The target was a phage protein, or possibly one domain of it: MKNFNKEVFDVLRTDAIIKTELGGEFIYQFVKGNDKTDIWITFSELNRSPGVYAENEEKTSNVMYQVDIWSMSPIKTQLKSAVQAAMKKLSFQRISTFPDYEMDTKIYRYGFRFLTEIMN

The starting design was a 79-residue minibinder: SELDDQLDELVRRMQQVRQRMQALAAKNPDVFRFMFLANPGASSSDSSSAFKEAVELDREYQQLQKEFAKVFVRKREAQ

All structures and outcomes described here were computed predictions, untested by experiment.

## Mutant 1: D58→E

Binder D58, in helix 3, formed a salt bridge with target R113. Once D58→E was introduced, the design became a far weaker binder in the prediction, and the starting design remained the running best. No reliable pose emerged. Since glutamate kept the charge, its extra methylene may have spoiled the geometry of the pair.

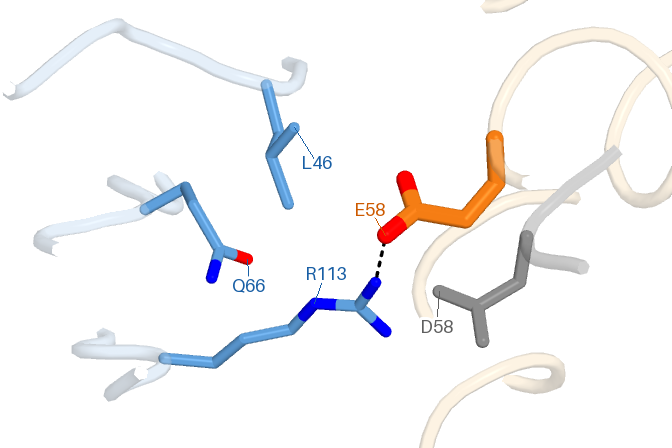
D58→E, with the old side chain in gray, the new one in orange, and target L46, Q66 and R113 in blue. Dashes in these pictures mark polar contacts in a single prediction; a bond that most other predictions lack is treated as absent in the text.

## Mutant 2: Q15→R, N39→P, Q65→S

Binder Q15 lay against target F30, loop residue N39 had no lasting contact, and Q65 hydrogen-bonded to target Q66, D68 and R109 while touching W70. With these substitutions, predicted affinity fell sharply, and the binder could not be placed reliably. Serine was probably too short for the Q65 network, although the other changes may have contributed.

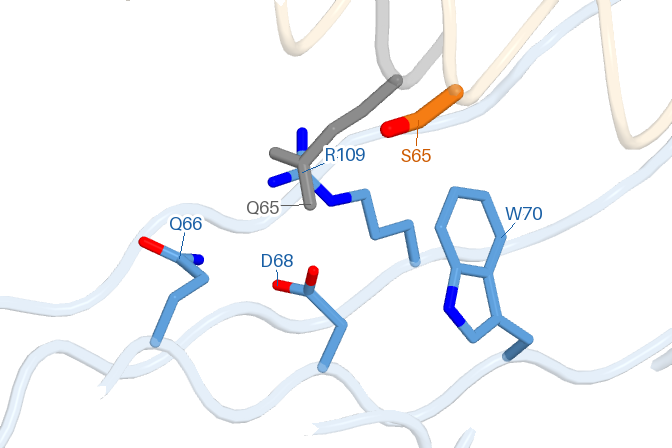
Q65→S beside target Q66, D68, W70 and R109.

## Mutant 3: Q15→F

This substitution changed only binder Q15, the helix 1 neighbor of target F30. The Q15→F mutant showed essentially unchanged predicted binding and was not kept. Phenylalanine also rested on F30, so an aromatic ring apparently added little to the existing contact.

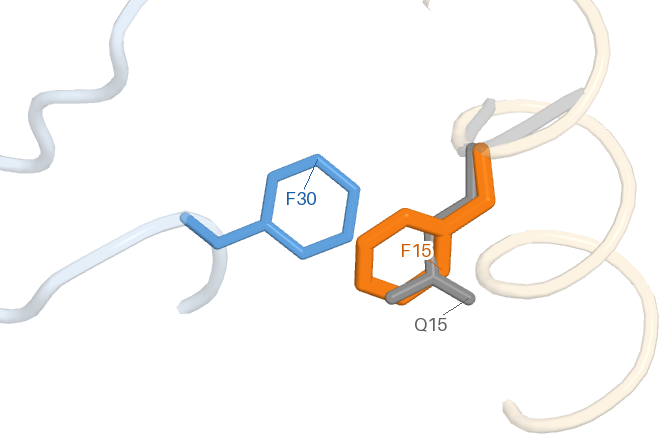
Q15→F beside target F30.

## Mutant 4: Q62→E, K70→H, R76→N

In helix 3, binder Q62 touched target F98, K70 touched target T105, and R76 engaged target D38 and the T37 backbone. Introduced together, these substitutions were a major setback for predicted binding, leaving no dependable pose. All three made the helix less positive, which may have suited the acidic surface around target D38 and D100 poorly.

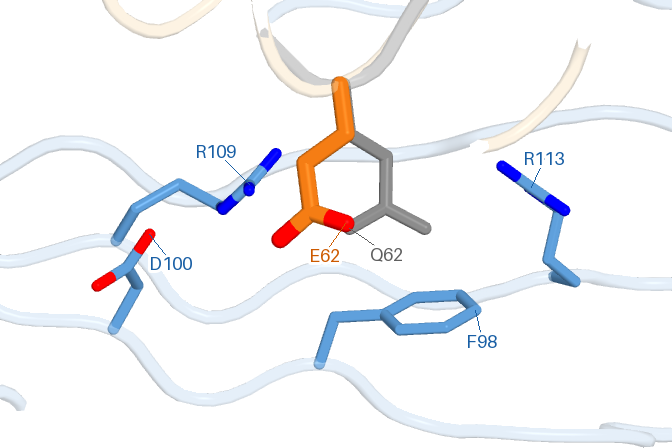
Q62→E, laid onto the earlier design's pose, with target F98, D100, R109 and R113.

## Mutant 5: Y61→R

Binder Y61, in helix 3, leaned on target L46. The Y61→R mutant's modelled engagement with the target faded badly, and its position became uncertain. A flexible, charged side chain was probably a poor replacement for a ring covering leucine.

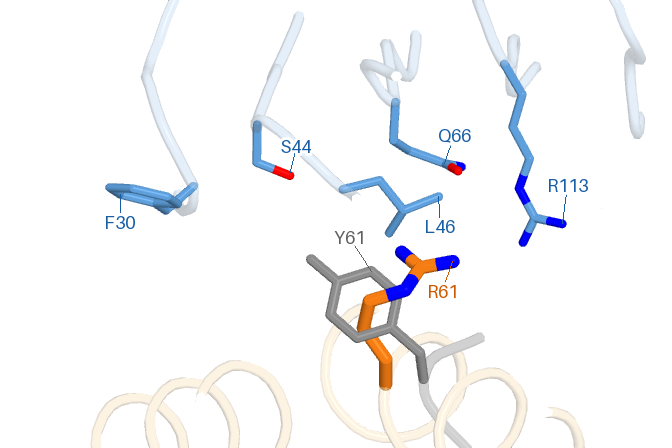
Y61→R among target F30, S44, L46, Q66 and R113.

## Mutant 6: F68→H

Binder F68, also in helix 3, contacted target V31. Once F68→H was introduced, the design was predicted to bind more tightly and became the running best. Histidine retained the contact, while binder F36 in helix 2 gained target L46, M64 and I95. The smaller, more polar ring may have let the helices settle differently.

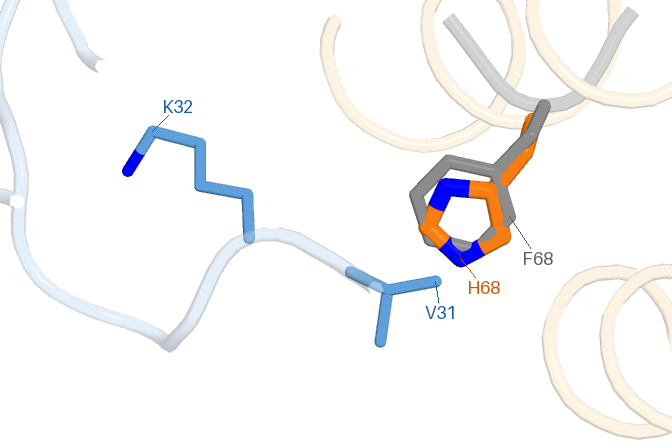
F68→H beside target V31 and K32.

## Mutant 7: F36→I, D58→N, K70→E

Binder F36 covered target L46, M64, I95 and R113, while binder D58 and K70 formed salt bridges with target R113 and D104, respectively. With the three substitutions, expected affinity decreased greatly. Isoleucine lost L46, asparagine made only a hydrogen bond to R113, and glutamate lay near the likewise negative target E102. Poorer packing and poorer charge pairing probably combined.

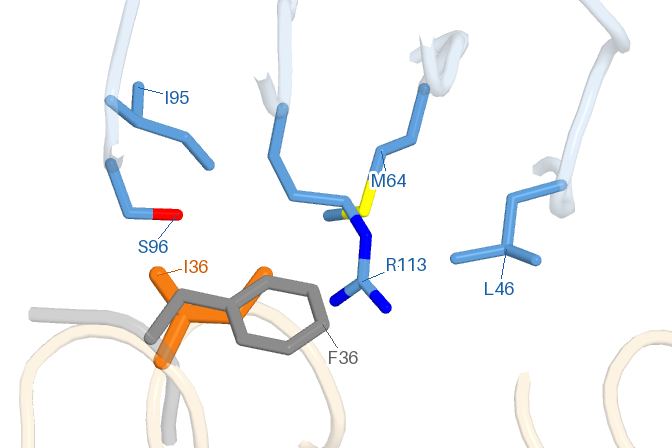
F36→I among target L46, M64, I95, S96 and R113.

## Mutant 8: A25→S

Binder A25, in helix 1, sat against target N47. The A25→S mutant showed reduced predicted binding. Serine only skimmed target N47 through P50, and binder F32 lost target M64. The hydroxyl may have disturbed a close fit without finding a hydrogen-bond partner.

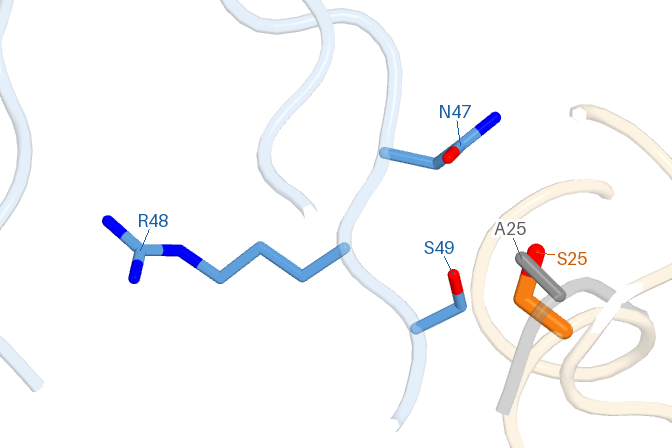
A25→S beside target N47, R48 and S49.

## Mutant 9: R18→L, A26→R, R76→Q

Binder R18, in helix 1, touched target F30 and hydrogen-bonded to the E45 backbone. Binder A26 grazed target R48 and P50, and R76 engaged target T37 and D38. Introduced together, the substitutions were an improvement for predicted binding and joined H68 in the running best.

Leucine spanned target F30 and L46, R26 remained peripheral, and Q76 hydrogen-bonded to the target's D35 backbone. Binder F36 lost its recently gained contacts. Hydrophobic packing by L18 was a plausible source of the gain, but no mutant isolated it.

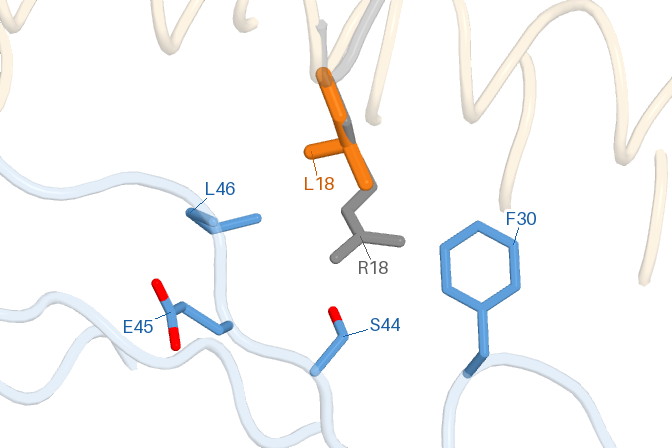
R18→L among target F30, S44, E45 and L46.

## Mutant 10: M21→L

Binder M21, in helix 1, now only brushed target N47. The M21→L mutant's predicted engagement faded. Leucine made faint contact with target L46 and N47. Binder F32 gained target S49, N62 and L115, but binder Q22 lost target N47 and the R48 backbone, and binder R33 lost L115. Branching may have shifted these neighbors.

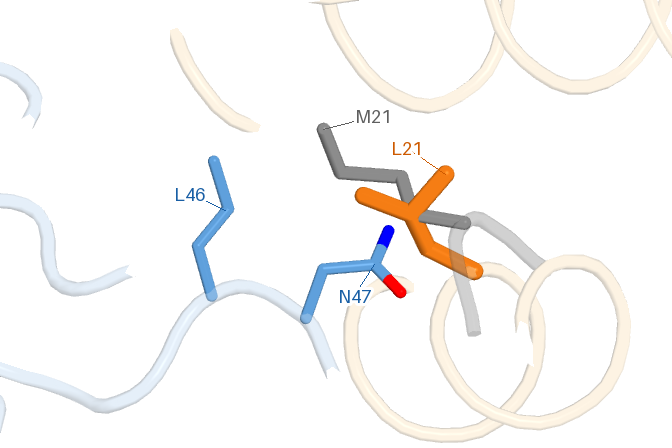
M21→L beside target L46 and N47.

## Mutant 11: M21→A

The same methionine beside target N47 was shortened to alanine. Once M21→A was introduced, the design became a much weaker binder in the model. Its backbone hydrogen-bonded to N47 and binder F36 gained packing, but binder Q22, A25 and R33 lost contacts with target R48, N47 and L115, respectively. Methionine therefore seemed to support the surrounding interface despite making little contact itself.

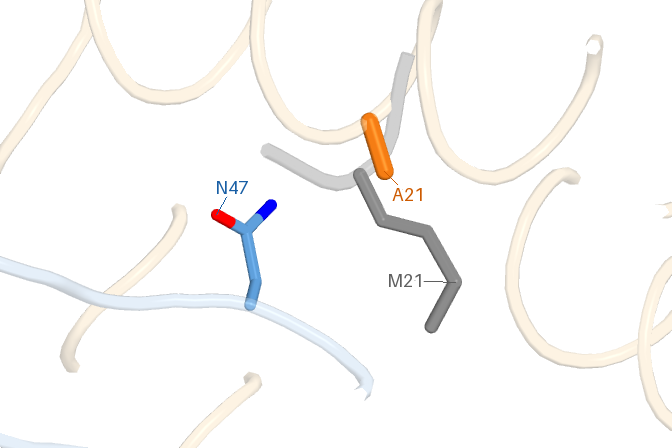
M21→A beside target N47.

## Mutant 12: P29→K

Binder P29, in the loop after helix 1, rested on target P50. With P29→K, computed affinity decreased. Lysine scarcely reached target P50 and G51, suggesting that proline's rigid ring had supplied both a packing surface and a suitable loop shape.

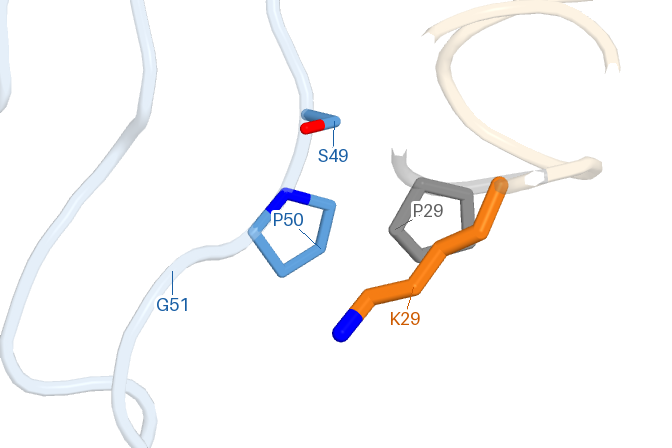
P29→K beside target S49, P50 and G51.

## Mutant 13: F32→G, R33→Q, V55→A

In helix 2, binder F32 contacted target M64 and R33 contacted target L115, while V55 in helix 3 had no stable target partner. The triple mutant showed reduced predicted binding. G32 and Q33 made only glancing contacts, and binder Q22 lost its hydrogen bond to target R48, although binder Q62 gained one to target Q66. Lost helix 2 packing was a likely cause.

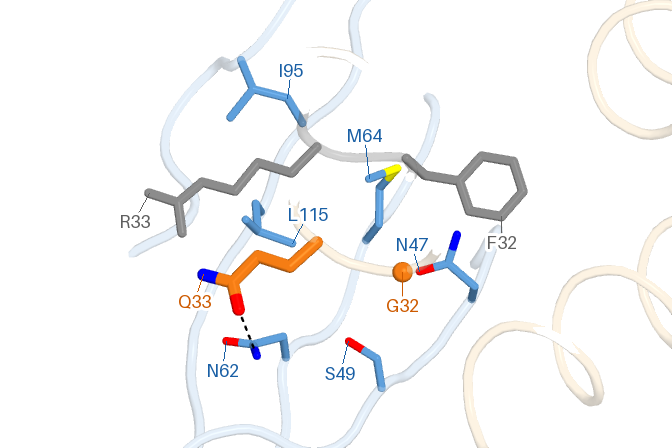
R33→Q and F32→G among target N47, S49, N62, M64, I95 and L115.

## Mutant 14: Q22→S, A25→G, P29→M

Binder Q22 and A25 met target N47, Q22 also bonded to the R48 backbone, and binder P29 met target P50. Introduced together, the substitutions were a severe setback for predicted binding. All three contacts loosened, though the backbone of binder M21 gained a hydrogen bond to N47. Shorter side chains and greater flexibility probably undermined the fit.

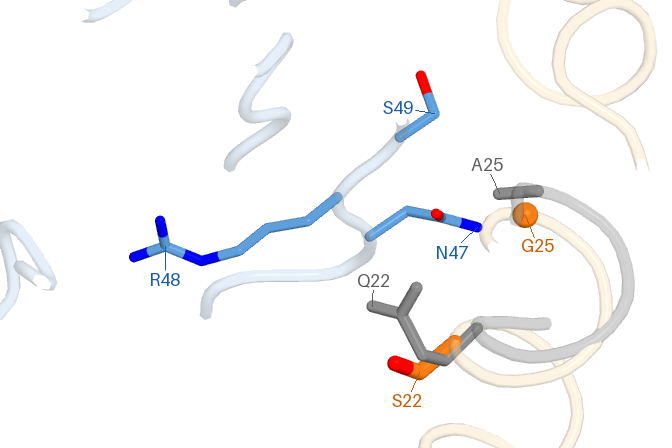
A25→G and Q22→S beside target N47, R48 and S49.

## Mutant 15: L18→M, Y61→E, F72→W

Binder L18 touched target F30 and L46, Y61 shared L46, and F72 lay on target K32 and G33. This mutant's predicted engagement faded drastically, and its pose changed. M18 kept only F30, E61 bonded to target N3 and N5 while approaching the negative E45, and W72 met target Y53 and E58. Placing a charge at position 61 may again have disrupted hydrophobic packing, though the substitutions' effects could not be separated.

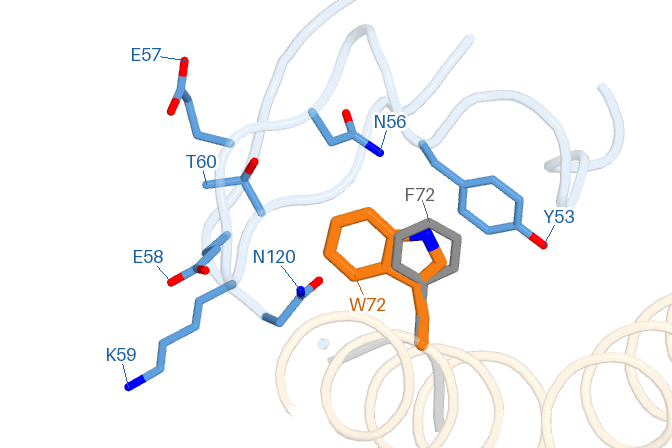
F72→W, with the old binder laid onto the new pose, near target Y53, E58 and their neighbors.

## Mutant 16: E9→D, A69→V, V73→I

Binder E9 had no persistent target contact. In helix 3, A69 touched target W70, and V73 touched target M72 and I107. Once these substitutions were introduced, the design was predicted to be a tighter binder and became the running best.

V69 reached both target W40 and W70, I73 kept I107, and D9 remained unengaged. Binder Q22 added packing against target R48, and binder F36 recovered target L46 and M64. Valine may have filled space beside the tryptophans, although it was not tested alone.

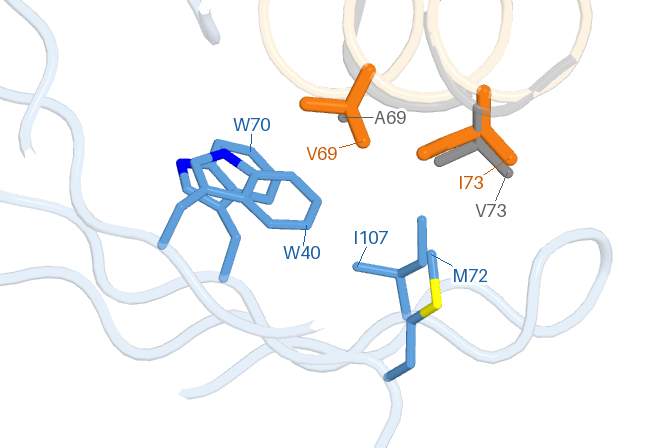
A69→V and V73→I among target W40, W70, M72 and I107.

## Mutant 17: L10→A, M21→T, F32→P

Binder L10 lacked a regular target contact, M21 grazed target L46 and N47, and F32 rested on target M64. With these substitutions, predicted affinity dropped steeply. T21 and P32 hardly met the target, and binder A25 and P29 lost their contacts with target N47, S49 and P50. Proline may have distorted helix 2, compounding the loss of methionine.

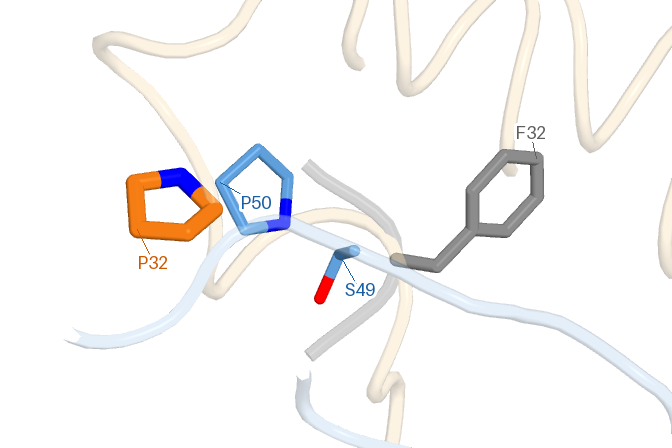
F32→P, with the old binder laid onto the new pose, beside target S49 and P50.

## What the predictions favored

The best design overall was mutant 16, predicted to bind far better than the start. It carried E9→D, R18→L, A26→R, F68→H, A69→V, V73→I and R76→Q.

Its sequence was: SELDDQLDDLVRRMQQVLQRMQALARKNPDVFRFMFLANPGASSSDSSSAFKEAVELDREYQQLQKEHVKVFIRKQEAQ

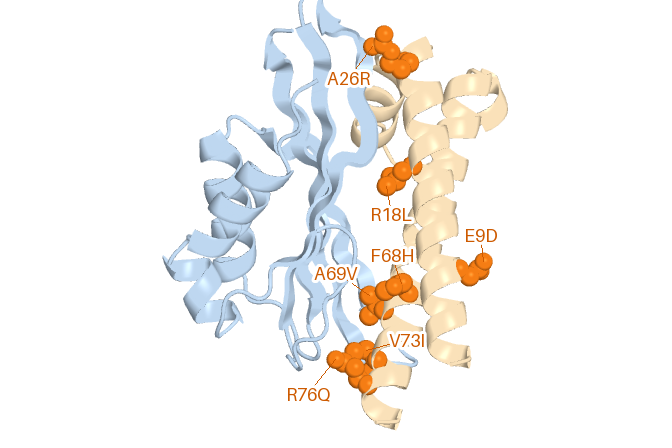
The final complex, with the target in pale blue, the binder in pale orange, and side chains that differ from the start as orange spheres.

The predictions favored hydrophobic cover for the target's nonpolar side chains: binder L18 on target F30 and L46, Y61 on L46, F32 and F36 around M64, V69 on W40 and W70, and I73 on I107. Beside target V31, histidine was preferred to phenylalanine at binder position 68, the only gain traced to a single substitution. Along target N47 to P50, the favored binder residues were a hydrogen-bonding Q22, a small A25 and a rigid P29, apparently supported by M21.

The favored polar contacts paired binder D58 with target R113, binder Q62 and Q65 with the region around target Q66 and R109, and binder K66 and K70 with the acidic target D100, E102 and D104. Binder R26 also paired with target E58 in the final model.

Single substitutions argued against lengthening D58, charging position 61, adding a hydroxyl at 25, or replacing M21 or P29. Combined substitutions argued, less specifically, against shortening Q22 or Q65, removing the helix 2 aromatic rings, or placing negative charge opposite the target's acidic patch.